# Editing a nanobody against UPF0235 protein SAMN05421742_103105

The target is UPF0235 protein SAMN05421742_103105, from Alphaproteobacteria.

Target sequence: MDDLPISPAGDGVRLRVKLAPRASRNALGAIAADADGRALLKCSVTAPPADGAANAALVRLLAKSLDLPKSAITITAGQSDRLKTLHLAGAPEELMRRLPPLLGKDRR

Starting nanobody, numbered sequentially along the chain: QVQLQESGGGLVQAGGSLRLSCVASGRSASLNDVVWFRQAPGKERKFVAAISSKRTLYAESVKGRFTISRDNAKNTVHLQMNSLKPEDTAVYYCHSDDDDDDYGYWGKGTQVTVSS

Modelled complex:
Amino acid sequence: MDDLPISPAGDGVRLRVKLAPRASRNALGAIAADADGRALLKCSVTAPPADGAANAALVRLLAKSLDLPKSAITITAGQSDRLKTLHLAGAPEELMRRLPPLLGKDRR
Amino acid sequence: QVQLQESGGGLVQAGGSLRLSCVASGRSASLNDVVWFRQAPGKERKFVAAISSKRTLYAESVKGRFTISRDNAKNTVHLQMNSLKPEDTAVYYCHSDDDDDDYGYWGKGTQVTVSS
Repeated sequence: MDDLPISPAGDGVRLRVKLAPRASRNALGAIAADADGRALLKCSVTAPPADGAANAALVRLLAKSLDLPKSAITITAGQSDRLKTLHLAGAPEELMRRLPPLLGKDRR
Repeated sequence: QVQLQESGGGLVQAGGSLRLSCVASGRSASLNDVVWFRQAPGKERKFVAAISSKRTLYAESVKGRFTISRDNAKNTVHLQMNSLKPEDTAVYYCHSDDDDDDYGYWGKGTQVTVSS
């Protein structure tokens, strides 16, 4: 894994996600790489991909898993794509210290 | 219905302090996660600080100067703002998330004006 799916960005951090809707459970998955070798966090949600339901479920999953308020989490790219970029608000240095250990911890 | 009301804004000199309050009322008036945002004239609404059951978070620009706290007995969250600067001038909004509601609730805002 050449890099993390999370990096400092403005007044927070940027997180790259590959979302799997209609999954069997809501869960953070493993860190993987896209076709260009860039890191992604795999996430699954039970919600269907229609009418923003999967996006809302992703935000709820991330808020709970990363202990962030939902309103601190914004999808900034890929609203209709499985590959999504999110912004997580907060102090970048504190988030970069706290969040990486929480990523990819889905052990079932 | 839950209603949020901000108070405590006003005019203050640079270096001064203000204490904002966000009070919830209505059916099931429990504050879960609360986030303060601010919006300066002509700018986008920006994150300031947040409090959950487990921790607090702060924007880099206010860390060390602002303190968010909760009084569960009064369904109130406070934002203590110290060492205020003219760039802190904005309308401050509180927002409360609901576990079952994706959009949550917003207050109407309170004006903070910091003069030099």

All structures here are models, and every verdict on binding is a prediction drawn from them, not a measurement.

## CDR2 and CDR3 contacts

In silico, the L57F/D97L variant's affinity falls below that of the reference, the best design so far (here, the starting one). In the binder, CDR2's Leu57 grazes target Leu68, Pro69, Glu94 and Arg98, while CDR3's Asp97 hydrogen-bonds to the backbone of target Lys70. Leucine cannot make that bond, but the variant has no reliable docked model, and the two effects can't be separated.

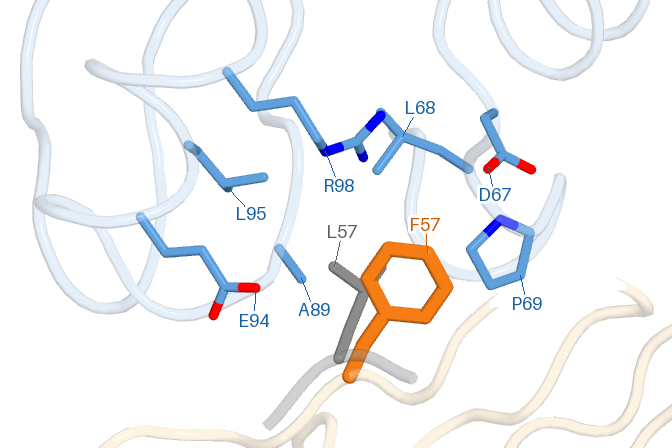
L57F near target Leu68, Pro69, Glu94 and Arg98, with the old side chain gray, the new one orange and target residues blue. In every panel, a dashed line is a polar contact in that particular model; the text counts only contacts that most of the models share.

The predicted effect of Y58V/D102N on binding is detrimental. Binder Tyr58 makes a backbone-to-backbone hydrogen bond with target Ala91, and binder Asp102 forms a salt bridge with target Arg60. Losing that charge pair may matter, though the variant's placement is too uncertain to tell.

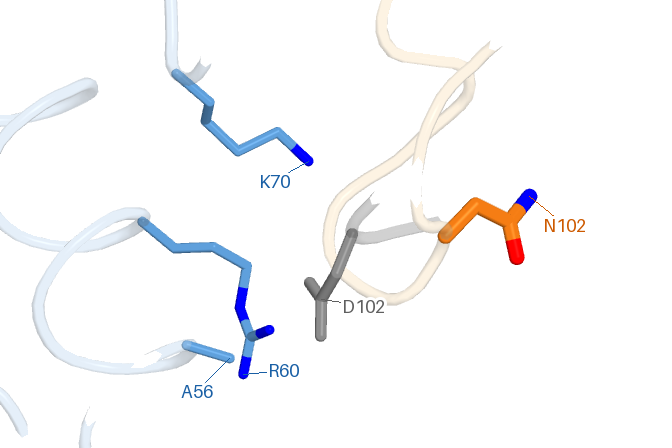
D102N with target Ala56, Arg60 and Lys70.

With R55S, the result is a tighter predicted binder than the reference. Arg55 in CDR2 forms a salt bridge with target Asp67, but it also sits against the positive charge of target Arg98. Serine hydrogen-bonds to both, and binder Leu57 gains contact with target Gly90 and Leu95. A small, neutral hydroxyl probably suits a spot flanked by opposite charges. R55S joins the reference.

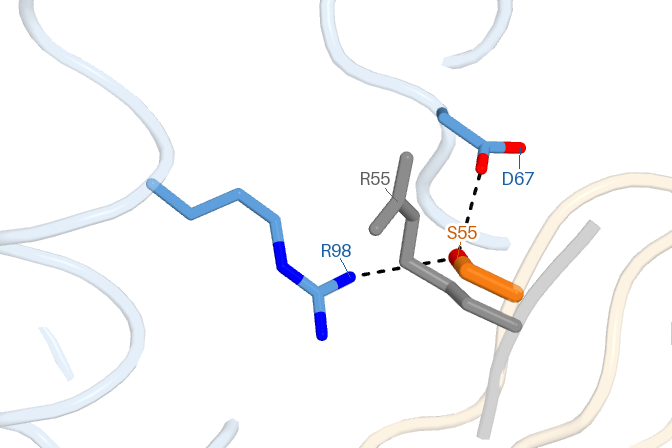
R55S with target Asp67 and Arg98.

## CDR1 beside target Pro69

Predicted affinity after D33L turns out lower. Binder Asp33 only brushes target Pro69, whereas leucine rests against it. Elsewhere, binder Leu57 gains target Glu94 and binder Asp97 bonds to target Ser71, but framework Glu60 loses target Ala91 and framework Lys63 loses its salt bridge to target Glu94. The binder may be shifting in a way that costs more than the added hydrophobic contact gains.

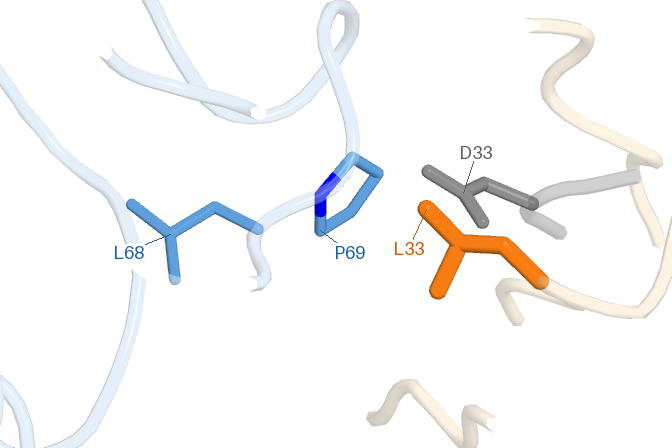
D33L with target Leu68 and Pro69.

## Along CDR2 and into CDR3

Think of K54N/Y58I/D98W as a large predicted downgrade. In the reference, binder Lys54 lies against target Asp67, while binder Tyr58 and Asp98 use their backbones to bond to target Ala91 and Lys70. New side chains could in principle keep backbone bonds, so a change in loop shape is one possibility. The variant doesn't dock convincingly enough to check.

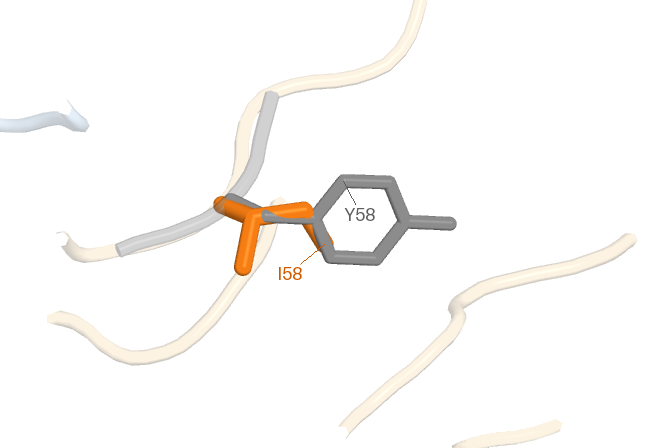
Y58I, with no target residue close enough to be drawn.

Note that A59V/D97V/D99S is expected to weaken the complex greatly. Binder Ala59 has only marginal contact with target Ala91, as binder Asp99 does with target Arg60 and Lys70. Valine at 97 cannot bond to the target's Lys70 backbone as aspartate does, and the variant also strips two negative charges from beside a basic patch. Either could contribute, but no dependable model emerges.

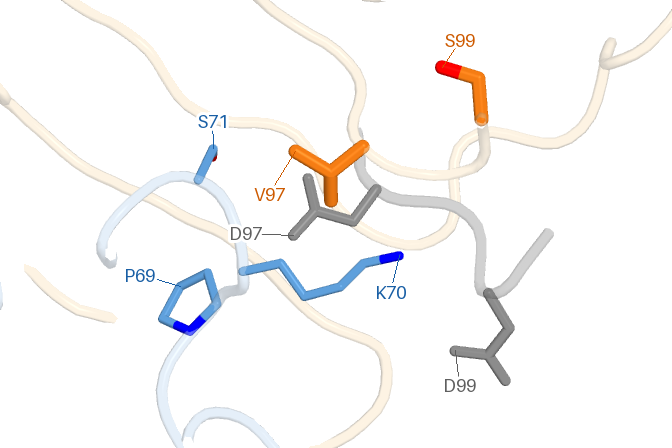
D97V and D99S with target Pro69, Lys70 and Ser71.

In silico, A59P alone drops affinity far below the reference. Binder Ala59 hardly reaches target Ala91, so lost side-chain contact is an unlikely explanation. Proline removes a backbone NH and restricts the chain right beside binder residue 58, which bonds to that same alanine. Backbone distortion would account for the lack of a credible complex.

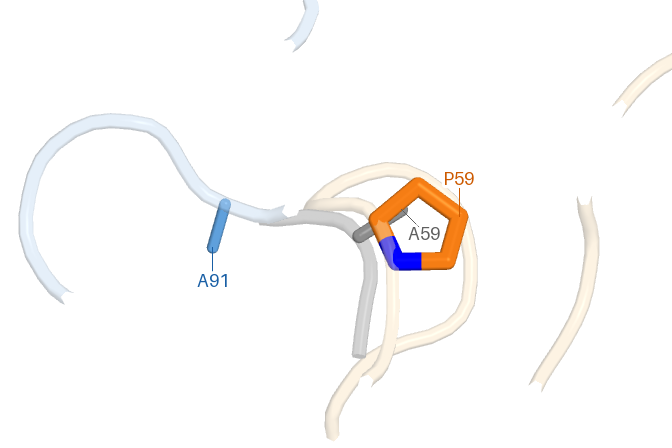
A59P with target Ala91.

The modeled effect of S52E/S55T/L57V is strongly detrimental. Binder Ser52 hydrogen-bonds to target Asp67, Ser55 to target Asp67 and Arg98, and Leu57 contacts target Gly90 and Leu95. Glutamate at 52 would put like charges together, which makes it a suspect. With three edits and no settled binding mode, that remains an inference.

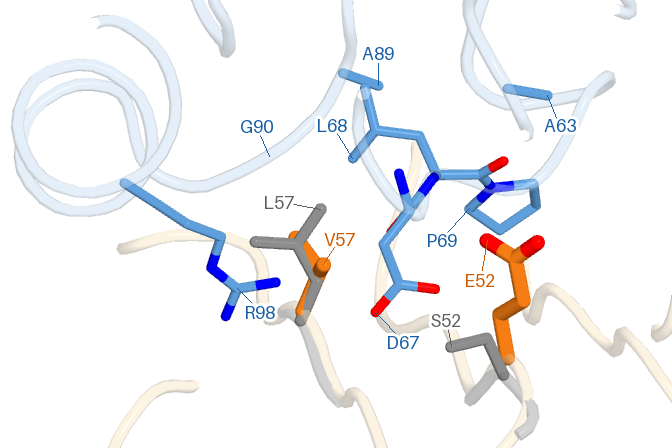
S52E and L57V, laid onto the earlier design's pose, with target Asp67, Leu68, Pro69, Gly90 and Arg98 among the residues drawn.

## Aspartates in CDR1 and CDR3

D33N/D101N gives a binder predicted to hold the target more tightly than the reference. Binder residue 33 goes from brushing target Pro69 to having no consistent contact. Binder residue 101 trades a backbone hydrogen bond with target Lys70 for a faint touch. The contacts don't explain the gain, although trimming negative charge from a very acidic set of loops might help. Both edits carry forward.

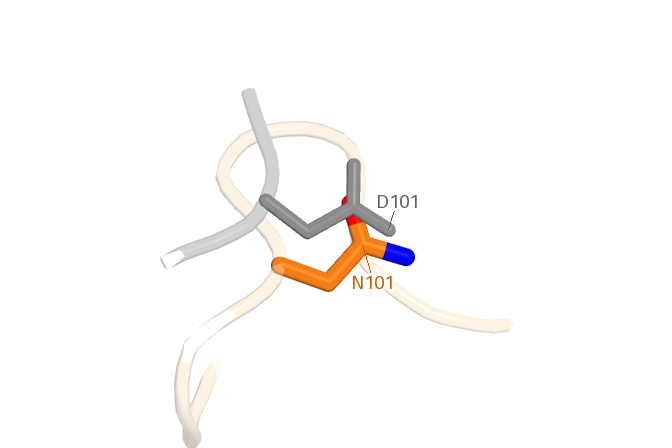
D101N, with no target residue near enough to be drawn.

## The binder facing target residues 67–71 and 90–98

Computed affinity following S55T/A59P is much lower. Binder Ser55 bridges target Asp67 and Arg98, and binder Ala59 skims target Gly90 and Ala91. The variant finds no trustworthy placement. Since A59P does comparable damage alone, this says little about threonine at 55.

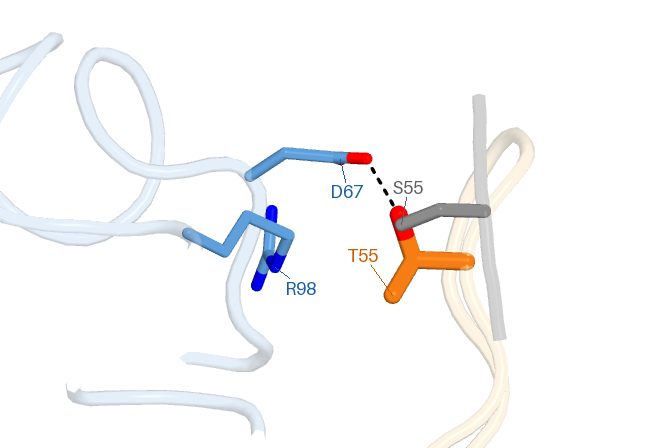
S55T with target Asp67 and Arg98.

Think of A59L/D97E as a predicted downgrade. Binder Leu59 still only skims target Ala91, and no longer Gly90. Binder Glu97 keeps aspartate's bonds to the backbone of target Lys70 and Ser71, adds a bond to the Ser71 side chain, and lies against target Pro69 through Ser71. The richer contacts don't explain the decline, and either edit could be responsible.

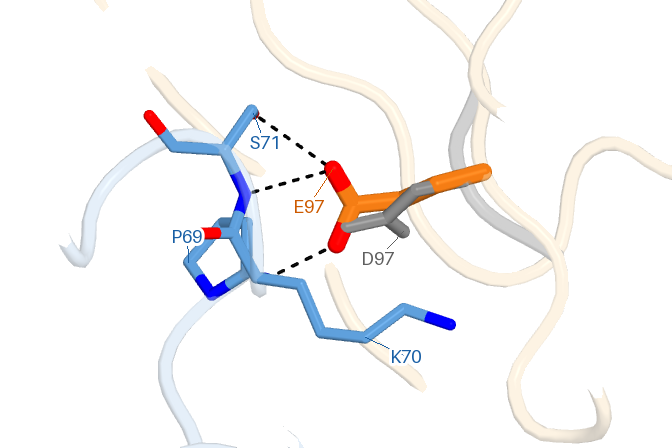
D97E with target Pro69, Lys70 and Ser71.

Note that L57F, this time alone, is expected to weaken the complex sharply. Binder Leu57 nestles against target Gly90 and Leu95, but with phenylalanine the model cannot place the binder with confidence. A rigid aromatic ring is probably too bulky for this spot.

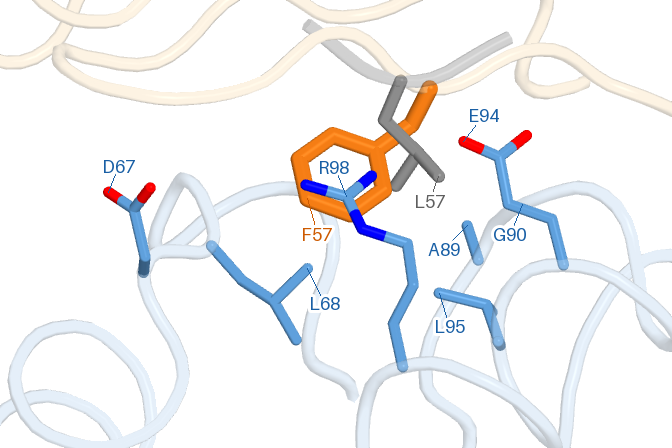
L57F with target Gly90, Glu94, Leu95 and Arg98 among its neighbors.

In silico, the S55Q variant's affinity declines steeply. Binder Gln55 still hydrogen-bonds to target Arg98, but it now leans on target Asp67 and bonds to the backbone of target Leu66 and Asp67. Meanwhile, binder Leu57 loses target Gly90 and binder Glu60 loses target Ala91. As with arginine, a long side chain here seems to hold the rest of CDR2 away from the target.

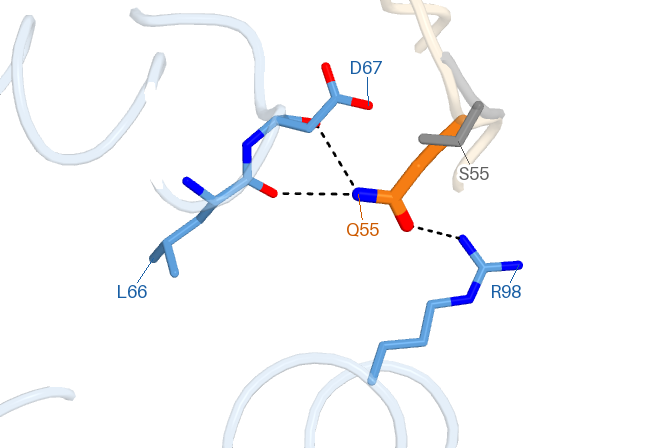
S55Q with target Leu66, Asp67 and Arg98.

The predicted effect of S52Y/S55D/D97Y is severely detrimental. It replaces both binder serines, 52 and 55, which bond to target Asp67, along with the binder aspartate that bonds to the backbone of target Lys70 and Ser71. Crowding by the tyrosines and repulsion between binder Asp55 and target Asp67 are both plausible. No reliable complex is available to distinguish them.

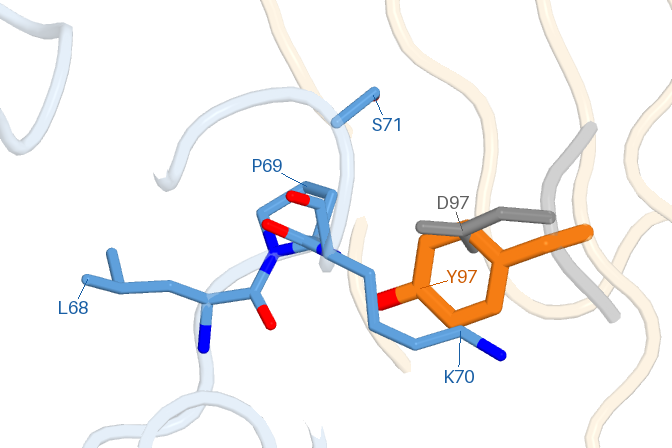
D97Y, laid onto the earlier design's pose, with target Leu68, Pro69, Lys70 and Ser71.

I51L/L57I/Y58Q yields a far tighter predicted binder than the reference. Binder residue 51, previously without steady contact, now grazes target Pro69. Binder Ile57 keeps target Gly90 and Leu95 and adds Glu94, while binder Gln58 preserves the backbone bond to target Ala91.

Elsewhere, binder Asn33 settles against target Pro69, and binder Ser52 closes on target Asp67 and bonds to its backbone. The salt bridge from binder Lys63 to target Glu94 disappears, so it is apparently dispensable. CDR2 seems to seat better overall, though no single edit can take the credit. All three enter the reference.

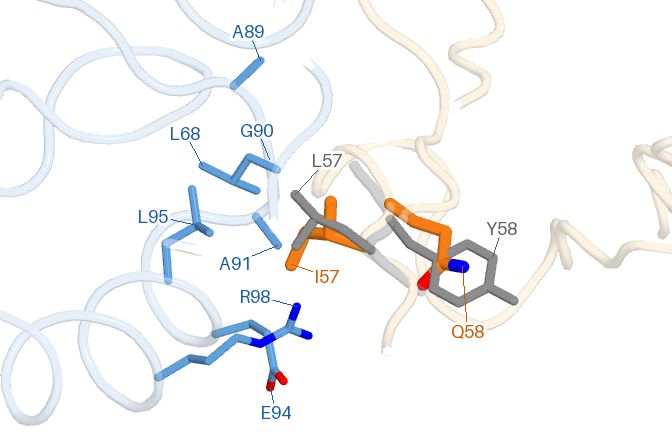
L57I and Y58Q with target Gly90, Ala91, Glu94 and Leu95 among the residues drawn.

Predicted affinity after S53L/K54E/D98E turns out far lower. Binder Ser53 hydrogen-bonds to target Asp67, binder Lys54 lies against it, and the backbone of binder Asp98 bonds to target Lys70. Removing a hydroxyl and reversing a charge beside the target's aspartate are likely costs, but the variant's docking is too doubtful to confirm either.

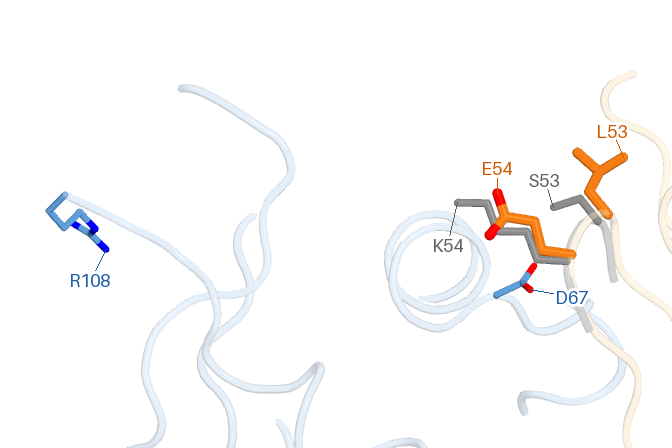
K54E and S53L with target Asp67 and Arg108.

Think of A50V/Q58N as a major downgrade in modeled binding. Binder Ala50 sits against target Pro69, where valine may not fit, and asparagine could alter the binder backbone that bonds to target Ala91. Without a convincing model of the complex, neither edit can be singled out.

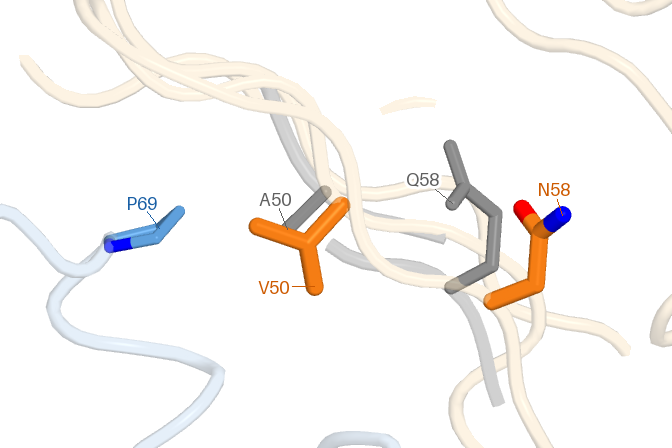
Q58N and A50V with target Pro69.

## What this target wants

The best design overall carries D33N/I51L/R55S/L57I/Y58Q/D101N. It is predicted to bind far better than the starting nanobody, with a confidently modeled interface.

Final sequence: QVQLQESGGGLVQAGGSLRLSCVASGRSASLNNVVWFRQAPGKERKFVAALSSKSTIQAESVKGRFTISRDNAKNTVHLQMNSLKPEDTAVYYCHSDDDDNDYGYWGKGTQVTVSS

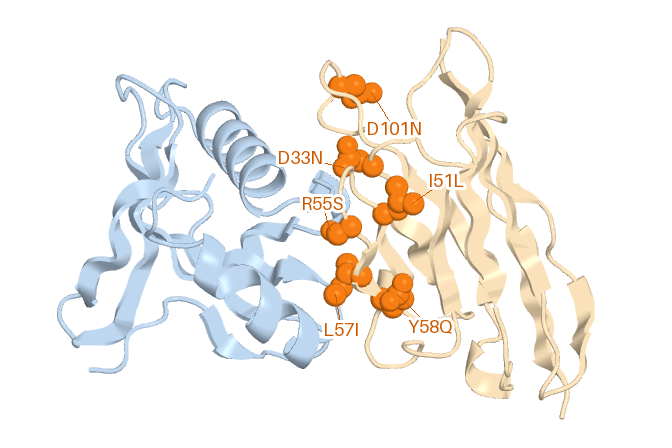
The whole final complex, with the target pale blue, the binder pale orange and side chains that differ from the start as orange spheres.

Around target Asp67, the predictions favor small hydrogen-bonding side chains: binder serines at 52, 53 and 55, with Lys54 alongside. Ser55, which also bonds to target Arg98, has the clearest support, since it outperforms both arginine and glutamine in single edits.

Against target Gly90, Glu94 and Leu95, they favor an aliphatic residue at binder position 57, isoleucine in the best design. Next to it, the backbone of binder residue 58 bonds to target Ala91, and every variant that replaces binder Ala59 fares worse. Target Pro69 is cradled by binder Asn33, Val35 and Ala50. Framework Phe37 covers target Ser71, and framework Phe47 covers target Ala89 and Gly90.

In CDR3, the favored design keeps Asp97 and Asp98 bonded to target Lys70, and Asp102 paired with target Arg60 and Lys70. These positions are only ever edited in combination, so their individual worth is less certain.

The predictions argue most directly against binder edits that put a long side chain at 55, phenylalanine at 57, proline at 59 or leucine at 33. More tentatively, they disfavor acidic or bulky residues facing target Asp67, and hydrophobic ones at binder position 97.